Biochemist: The target is a bacterial ABM domain-containing protein: MRRARQFLSLAAPPVYSRFMTAPVLEIAMLNVRPGQTAEFEAAFAQAGRLIASIPGYRRHELQRCLEDAHKYVLLVWWDTLEAHTVGFRGSAEYGQWRALLHHFYDPFPVVEHFVPVTLPNS

The starting binder is a nanobody, numbered sequentially along its chain: QVQLAESGGGLVQPGGSLRLSCSASGGSFDFDKMGWYRQAPGKQRELVASIISYLIVYTNYADSVKGRFTISRDNVEKRVYLEMNNLKPEDTAVYYCNAANEDGRYWGQGTQVTVSS

Computed backbone of the complex, before any changes:
């Protein structure tokens, strides 16, 4: 009788691989005010730890546009959409992120999210 | 595929020290964020320490371990470490290494740390 409970010990692995969903990619095109790119990059270096501390964060990149030296793309990979839209956006860290960065943008960026597409014949 | 493996756990008296090591194999060591989590019996898994290595290196610690634990990373040896000093009975748990990149989140199998007199 007692053994029936023991075999169910589904000592479930960490919350882990059974939820191997595709990452969610956040993308924002950032238009930094002329003459402020060096200050922006320094501020971004400080701000990076804020977003990286959020549960569900995986990785981020900031890349400069070759055609427009004041334009950047921000790429952030999240475990889920909600890790960004609820978790980060609802955090104290997001308040600090805004204070460090949002004044650099003109116009303010549109933020969009993407998931991988599986293509035929791949 | 990346595989993480922890080592360095064991039994130690209160006030003692341990150094946990996590090795990565089977893929590139391309992780912006790596960390240590722990889970005590009957409790939820909690973050202990994380190290973020994008542009600037940041470390982050749970309040309960600040000043006692230190996380570090060796990209040549593909390892992350947790130095644990002044250990307390409440530090008793299974400790898990964690890393994430754009492809996924990876966990080790865990190593037991027991702090008891």
């Amino acid at each position: 009788m007692r053994r029936a409970r023991q075999f169910l010990s589904l000592a479930a692995p960490p919350v882990y691989s059974r939820f191997m969903t595709a990452p969610v990619l956040e993308i924002a095109m950032l238009n930094v005010r002329p003459g402020q790119t060096a200050e922006f990059e320094a501020a971004f270096a400080q701000a990076g730890r804020l977003i990286a501390s959020i549960p569900g964060y995986r990785r981020h990149e900031l890349q400069r546009c070759l055609e427009d030296a004041h334009k950047y793309v921000l790429l952030v990979w999240w475990d889920t959409l909600e890790a960004h839209t609820v978790g980060f956006r609802g955090s104290a860290e997001y308040g600090q992120w805004r204070a460090l960065l949002h004044h650099f943008y003109d116009p303010f960026p549109v933020v969009e999210h993407f998931v991988p597409v599986t293509l035929p014949n791949s | 595929q990346v595989q993480l493996a922890e080592s360095g756990g064991g039994l130690v008296q209160p006030g003692g020290s341990l150094r946990l090591s996590c090795s990565a194999s089977g893929g590139s060591f391309d992780f912006d964020k790596m960390g240590w989590y722990r889970q005590a019996p009957g409790k939820q898994r909690e973050l202990v320490a994380s190290i973020i290595s994008y542009l600037i290196v940041y470390t982050n610690y749970a309040d309960s371990v600040k000043g006692r634990f230190t996380i570090s990373r060796d990209n040549v040896e593909k390892r992350v470490y947790l130095e644990m000093n002044n250990l307390k009975p409440e530090d008793t748990a299974v400790y898990y290494c964690n890393a994430a990149n754009e492809d996924g989140r990876y966990w080790g199998q865990g190593t037991q740390v027991t702090v008891s007199s």

Structural biologist: None of these binders has been made or assayed, so every structure and binding effect is a prediction.

Biochemist: If Tyr58Phe goes into the binder's CDR2, is the complex more or less stable?

Structural biologist: Less stable, by prediction. The mutation removes a hydroxyl, but neither design docks convincingly, so no lost contact can be blamed. The starting sequence remains the working design.

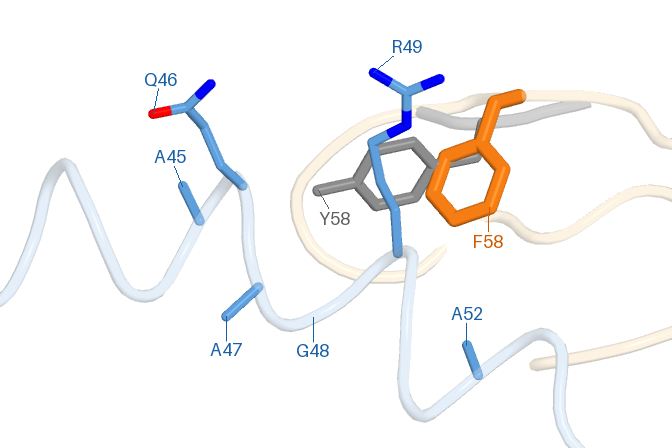
Tyr58Phe near target Ala45, Gln46 and Arg49, with the old side chain gray, the new one orange and target residues blue. Here and below, any dashes link polar atoms that lie close in one sampled model; some don't hold up in repeat predictions, and the text doesn't count them.

Biochemist: What's the binding outcome of Gly104Trp, in CDR3?

Structural biologist: A predicted reduction. A bulky ring replaces a flexible glycine and could constrain the loop, though the binder's placement is uncertain both before and after.

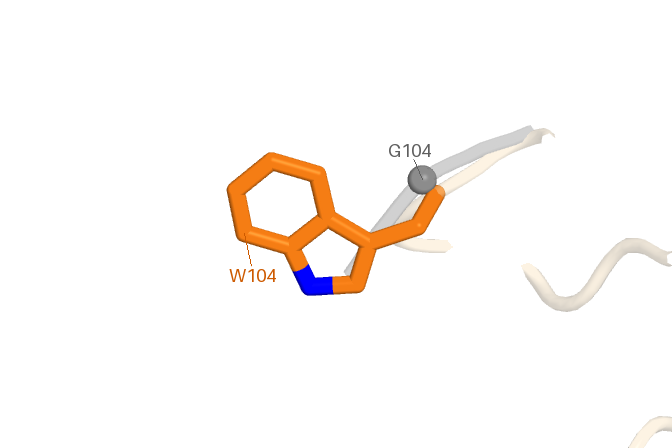
Gly104Trp, with no target residue close enough to draw.

Biochemist: Suppose we swap in Glu102Asp, also in CDR3. Is that an upgrade?

Structural biologist: No, a computed downgrade. Aspartate keeps the negative charge on a shorter arm, and there is still no trustworthy interface to interpret.

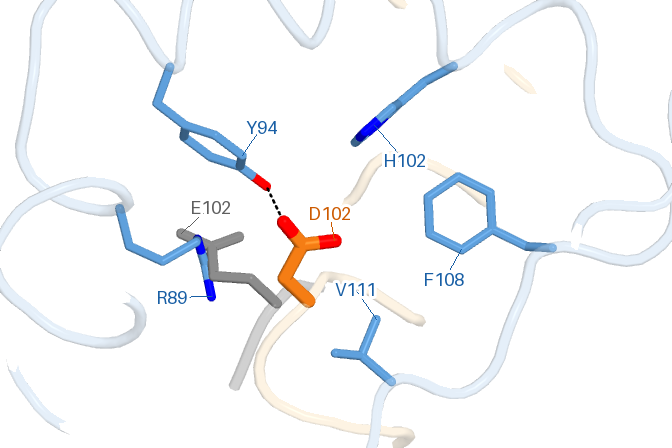
Glu102Asp with target Arg89, Tyr94 and Phe108.

Biochemist: Does Ala100Asp make the complex more or less stable?

Structural biologist: Less stable, in the model. This CDR3 position trades a methyl group for a charge, and the docking stays unresolved.

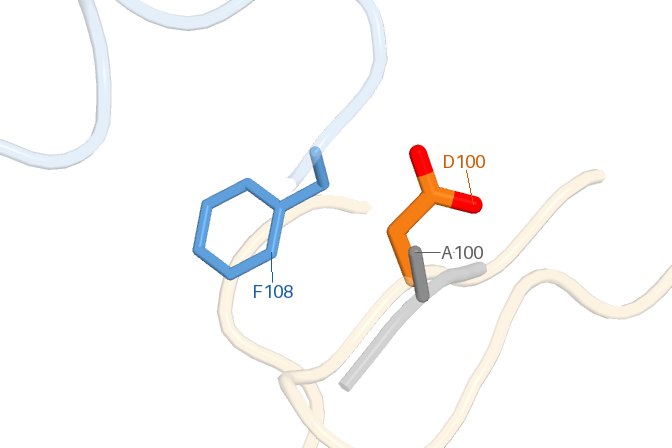
Ala100Asp with target Phe108.

Biochemist: Back in CDR2, what comes of Tyr54Thr?

Structural biologist: Predicted binding drops. Threonine offers far less surface than an aromatic ring, but without a reliable complex that explanation is only a guess.

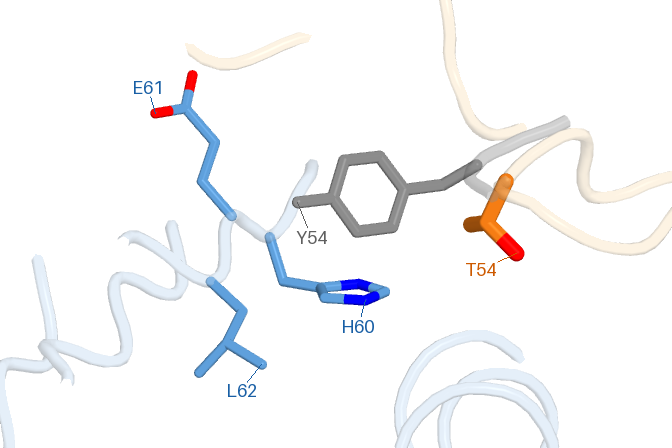
Tyr54Thr near target His60, Glu61 and Leu62.

Biochemist: Would Tyr58Trp be an upgrade?

Structural biologist: No, an expected downgrade. The larger ring leaves the placement as doubtful as phenylalanine does, so Tyr58 stays.

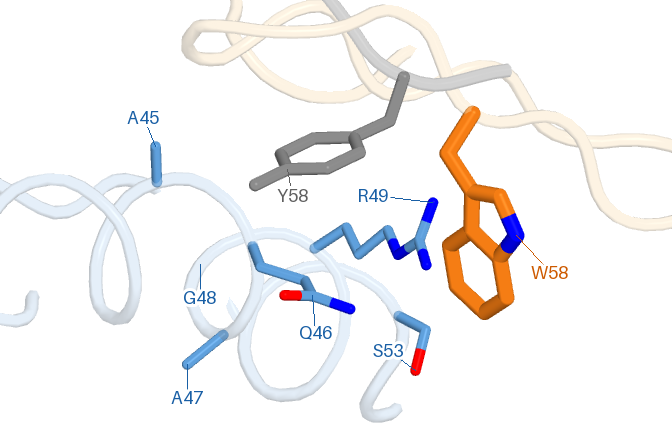
Tyr58Trp near target Ala45, Gln46 and Arg49.

Biochemist: With Asn101Asp in CDR3, is the complex more or less stable?

Structural biologist: Far more stable, the predictions say. The binder now settles into a credible position, with Asp101 lightly brushing target Arg58 and Arg59, neighbours on a strand. Aspartate is nearly asparagine's shape, so I infer that its negative charge suits this positive patch, although no salt bridge from it appears. This becomes the working design.

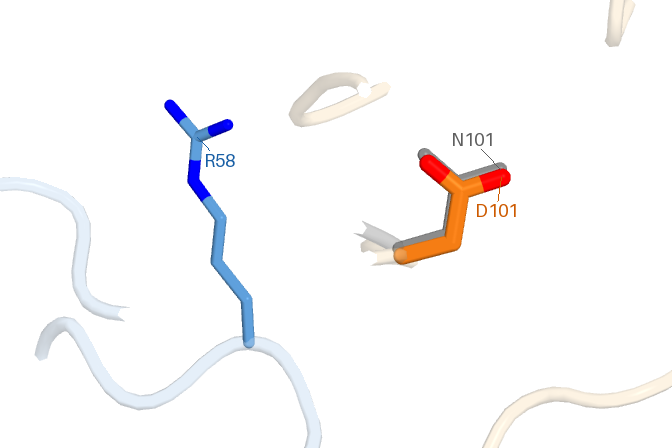
Asn101Asp beside target Arg58.

Biochemist: On that background, what's the outcome of Gly104Phe?

Structural biologist: A large predicted reduction. Binder Gly104 just grazes target Arg58, and with phenylalanine the docking becomes unreliable. The loop may need glycine's flexibility or small size.

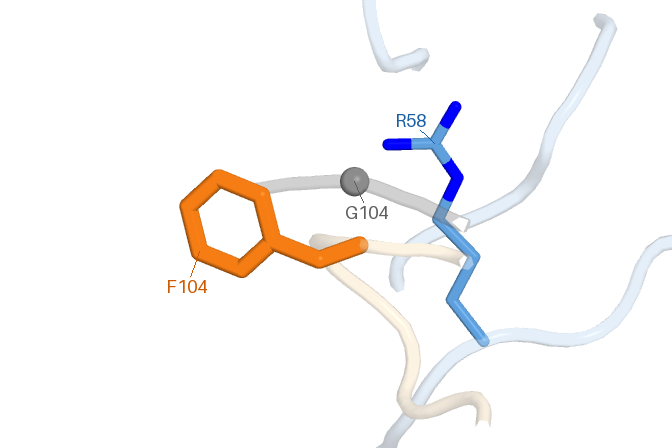
Gly104Phe beside target Arg58.

Biochemist: Suppose Ile52Glu goes into CDR2. An upgrade?

Structural biologist: No, a severe downgrade in the model. Binder Ile52 rests against Ala52 and Ser53 on a target helix, whereas the glutamate design finds no convincing fit. Covering those small, uncharged residues with a carboxylate probably costs too much lost hydration.

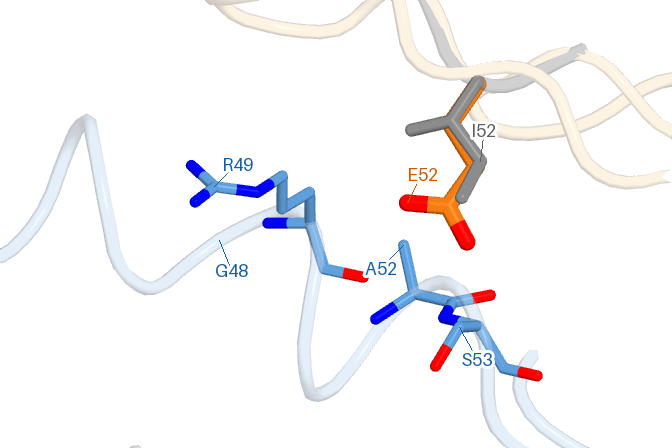
Ile52Glu near target Arg49, Ala52 and Ser53.

Biochemist: Does Lys33Pro, in CDR1, leave the complex more or less stable?

Structural biologist: Much less stable, as computed. Binder Lys33 hydrogen-bonds to the backbone of target Ala52 and Ser53, and with proline no dependable complex forms. Proline cannot donate hydrogen bonds and restricts the backbone, either of which could matter.

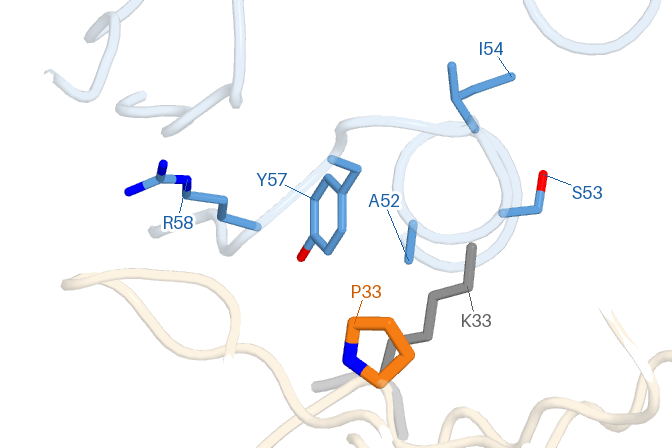
Lys33Pro near target Ala52, Ser53 and Tyr57.

Biochemist: What does Gly104Leu do to binding?

Structural biologist: The prediction falls sharply. Glycine's glancing contact with target Arg58 again gives way to uncertain docking. Leucine fares like the aromatic replacements, suggesting that bulk is unwelcome here.

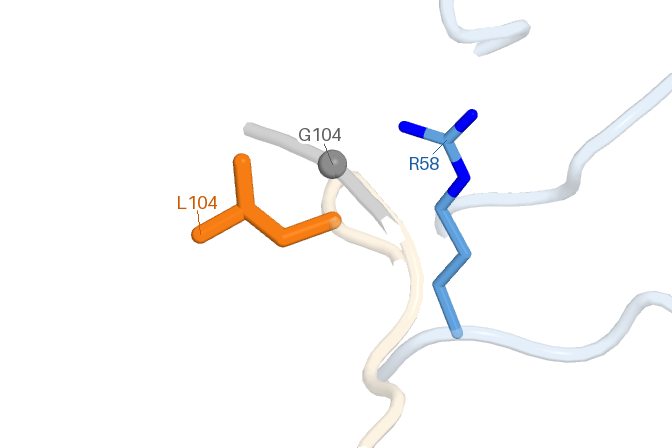
Gly104Leu beside target Arg58.

Biochemist: And is Ile52Tyr an upgrade?

Structural biologist: Yes, a predicted upgrade. Isoleucine meets target Ala52 and Ser53, while tyrosine lies against Gly48, Arg49 and Ala52 on the helix and reaches His60 on the strand. The binder shifts, costing its Lys33 the bond to Ser53, and its Tyr54 both the contact with Gly48 and a hydrogen bond to His60. Spanning helix and strand apparently outweighs those losses, and Tyr52 joins the working design.

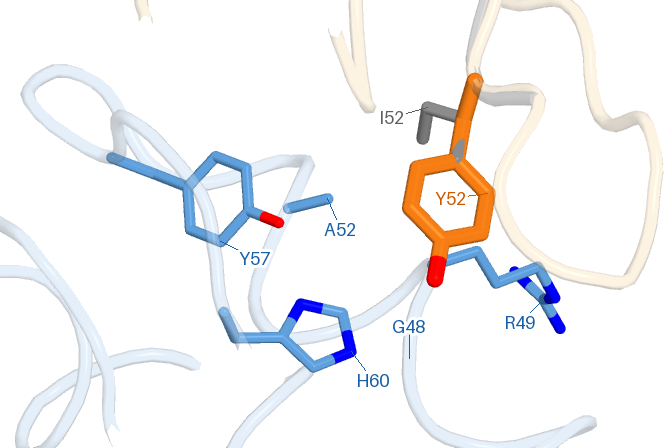
Ile52Tyr among target Gly48, Arg49, Ala52 and His60.

Biochemist: If we then make Tyr52Phe, is the complex more or less stable?

Structural biologist: Far less stable, by prediction. Tyrosine's fit across helix and strand gives way to an unreliable placement. Only the hydroxyl differs, yet it shows no hydrogen bond to the target, and isoleucine docks without one. The contacts don't explain this.

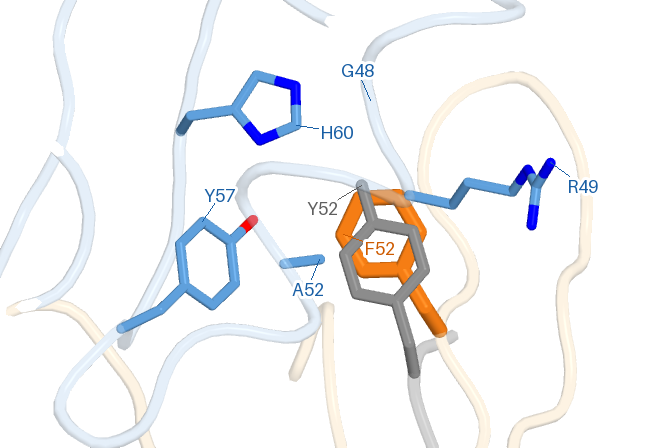
Tyr52Phe among target Gly48, Arg49, Ala52 and His60.

Biochemist: What's the binding outcome of Arg105Gln, in CDR3?

Structural biologist: A large computed reduction. Binder Arg105 forms a salt bridge with Asp79 in a target loop, hydrogen-bonds to the backbone of Tyr57 and leans on Phe19. Glutamine is shorter and neutral, so it cannot make that bridge, which may be why the docking loses its certainty.

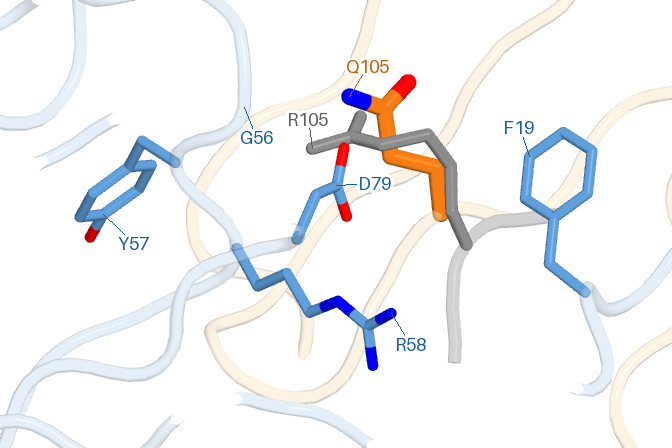
Arg105Gln near target Phe19, Tyr57 and Asp79.

Biochemist: Suppose we put Asp32Asn into CDR1. Is that an upgrade?

Structural biologist: Yes, binding is expected to improve. Asparagine keeps aspartate's hydrogen bonds to target Tyr57 and the His60 backbone, while giving up close packing with Tyr57 and Arg59. The binder shifts, so its Tyr54 now meets target Glu61 and bonds to the Leu62 backbone, and its Ile56 reaches Ala45. The gain plausibly comes from this reseating of CDR2. The working design takes Asn32.

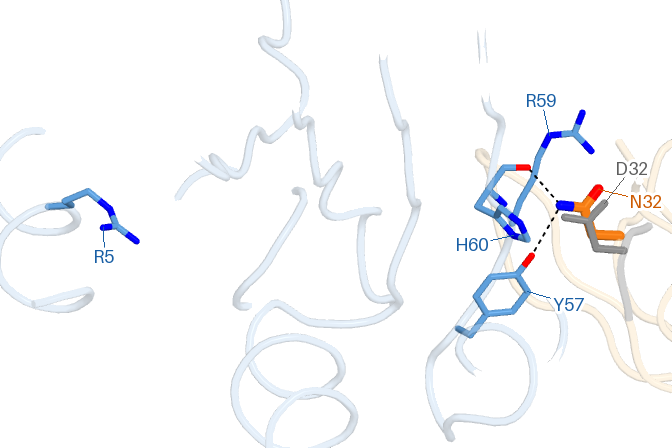
Asp32Asn near target Tyr57, Arg59 and His60.

Biochemist: Next door, does Phe31Ile give a more or less stable complex?

Structural biologist: Less stable, in the model. Both side chains only skim target Arg59, so the contacts offer no reason. Phenylalanine might help shape CDR1.

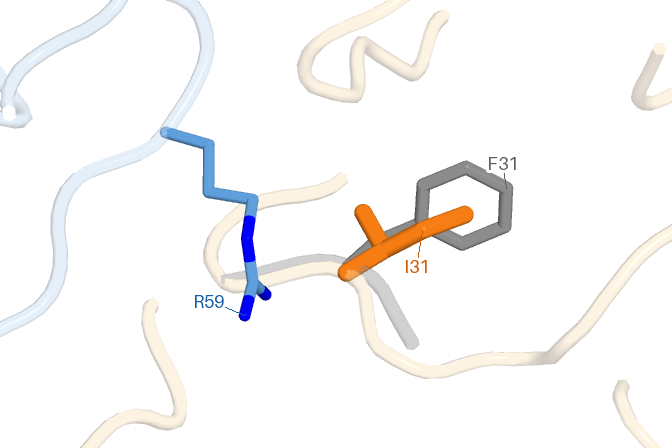
Phe31Ile beside target Arg59.

Biochemist: What comes of Tyr52Leu?

Structural biologist: A predicted reduction. Leucine keeps target Gly48, Arg49 and Ala52 but loses His60. As the binder shifts, its Lys33 meets target Tyr57 and its Tyr58 bonds to Gln46, evidently without compensating. Reaching the strand seems useful, though phenylalanine shows that a ring alone is insufficient.

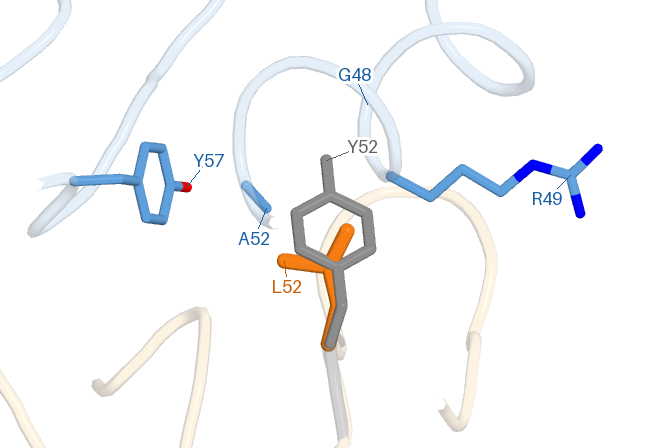
Tyr52Leu near target Gly48, Arg49 and Ala52.

Biochemist: Would Ile56Met, in CDR2, be an upgrade?

Structural biologist: No, the prediction is more of a wash. Both hydrophobic side chains sit against Ala45 and Gln46 on the target helix, so the exact shape seems unimportant. Ile56 stays.

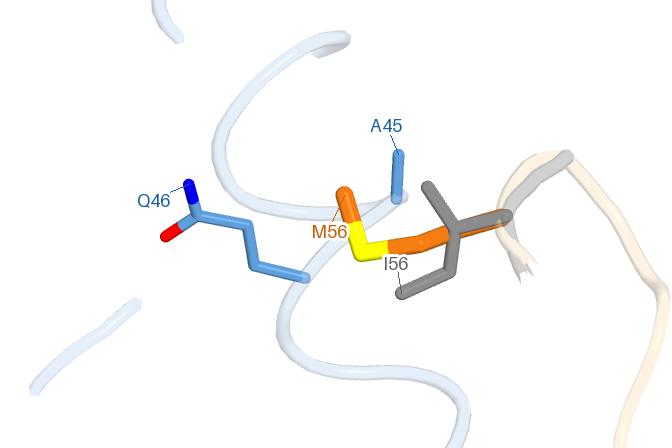
Ile56Met beside target Ala45 and Gln46.

Biochemist: With Asn32Phe, is the complex more or less stable?

Structural biologist: Much less stable, as modelled, and the placement becomes doubtful. Phenylalanine's ring cannot make asparagine's hydrogen bonds to target Tyr57 and the His60 backbone. Aspartate makes both, which suggests the position needs a small polar group.

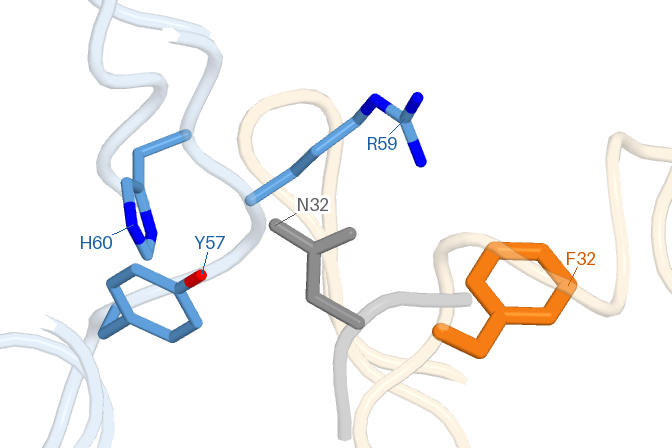
Asn32Phe near target Tyr57, Arg59 and His60.

Biochemist: Which design is best overall?

Structural biologist: The one carrying Asp32Asn, Ile52Tyr and Asn101Asp. It has a confidently modelled interface and is predicted to bind far better than the start.

Its sequence is: QVQLAESGGGLVQPGGSLRLSCSASGGSFDFNKMGWYRQAPGKQRELVASIYSYLIVYTNYADSVKGRFTISRDNVEKRVYLEMNNLKPEDTAVYYCNAADEDGRYWGQGTQVTVSS

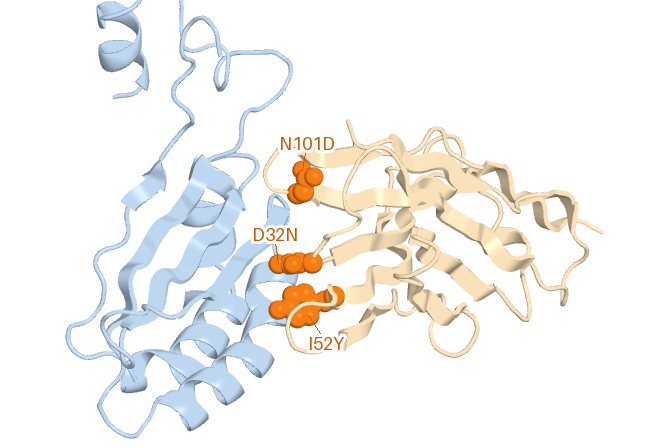
The final complex, with the target pale blue, the binder pale orange and the Asn32, Tyr52 and Asp101 side chains as orange spheres.

Biochemist: So what does this target want from a binder?

Structural biologist: The predictions favor charges that complement the target. Binder Asp30 and Glu102 form salt bridges with target Arg59, Asp101 adds negative charge nearby, and binder Arg105 pairs with target Asp79. They also favor hydrogen bonds to the target's backbone: small, polar Asn32 to His60, Lys33 to Ala52, Tyr54 to Leu62 and Arg105 to Tyr57.

Along the helix, they favor uncharged packing from CDR2. Binder Tyr52 spans helix and strand, Tyr58 lies against target Arg49, and Leu55 and Ile56 cover target Ala45, with methionine serving about as well at 56.

In the binder, the changes to avoid are bulk at Gly104, proline at 33, phenylalanine at 32, loss of Phe31 or Arg105, and glutamate, phenylalanine or leucine at 52. The predictions also prefer the original Tyr54, Tyr58, Ala100 and Glu102, though those comparisons come from designs with uncertain docking and teach less about the interface.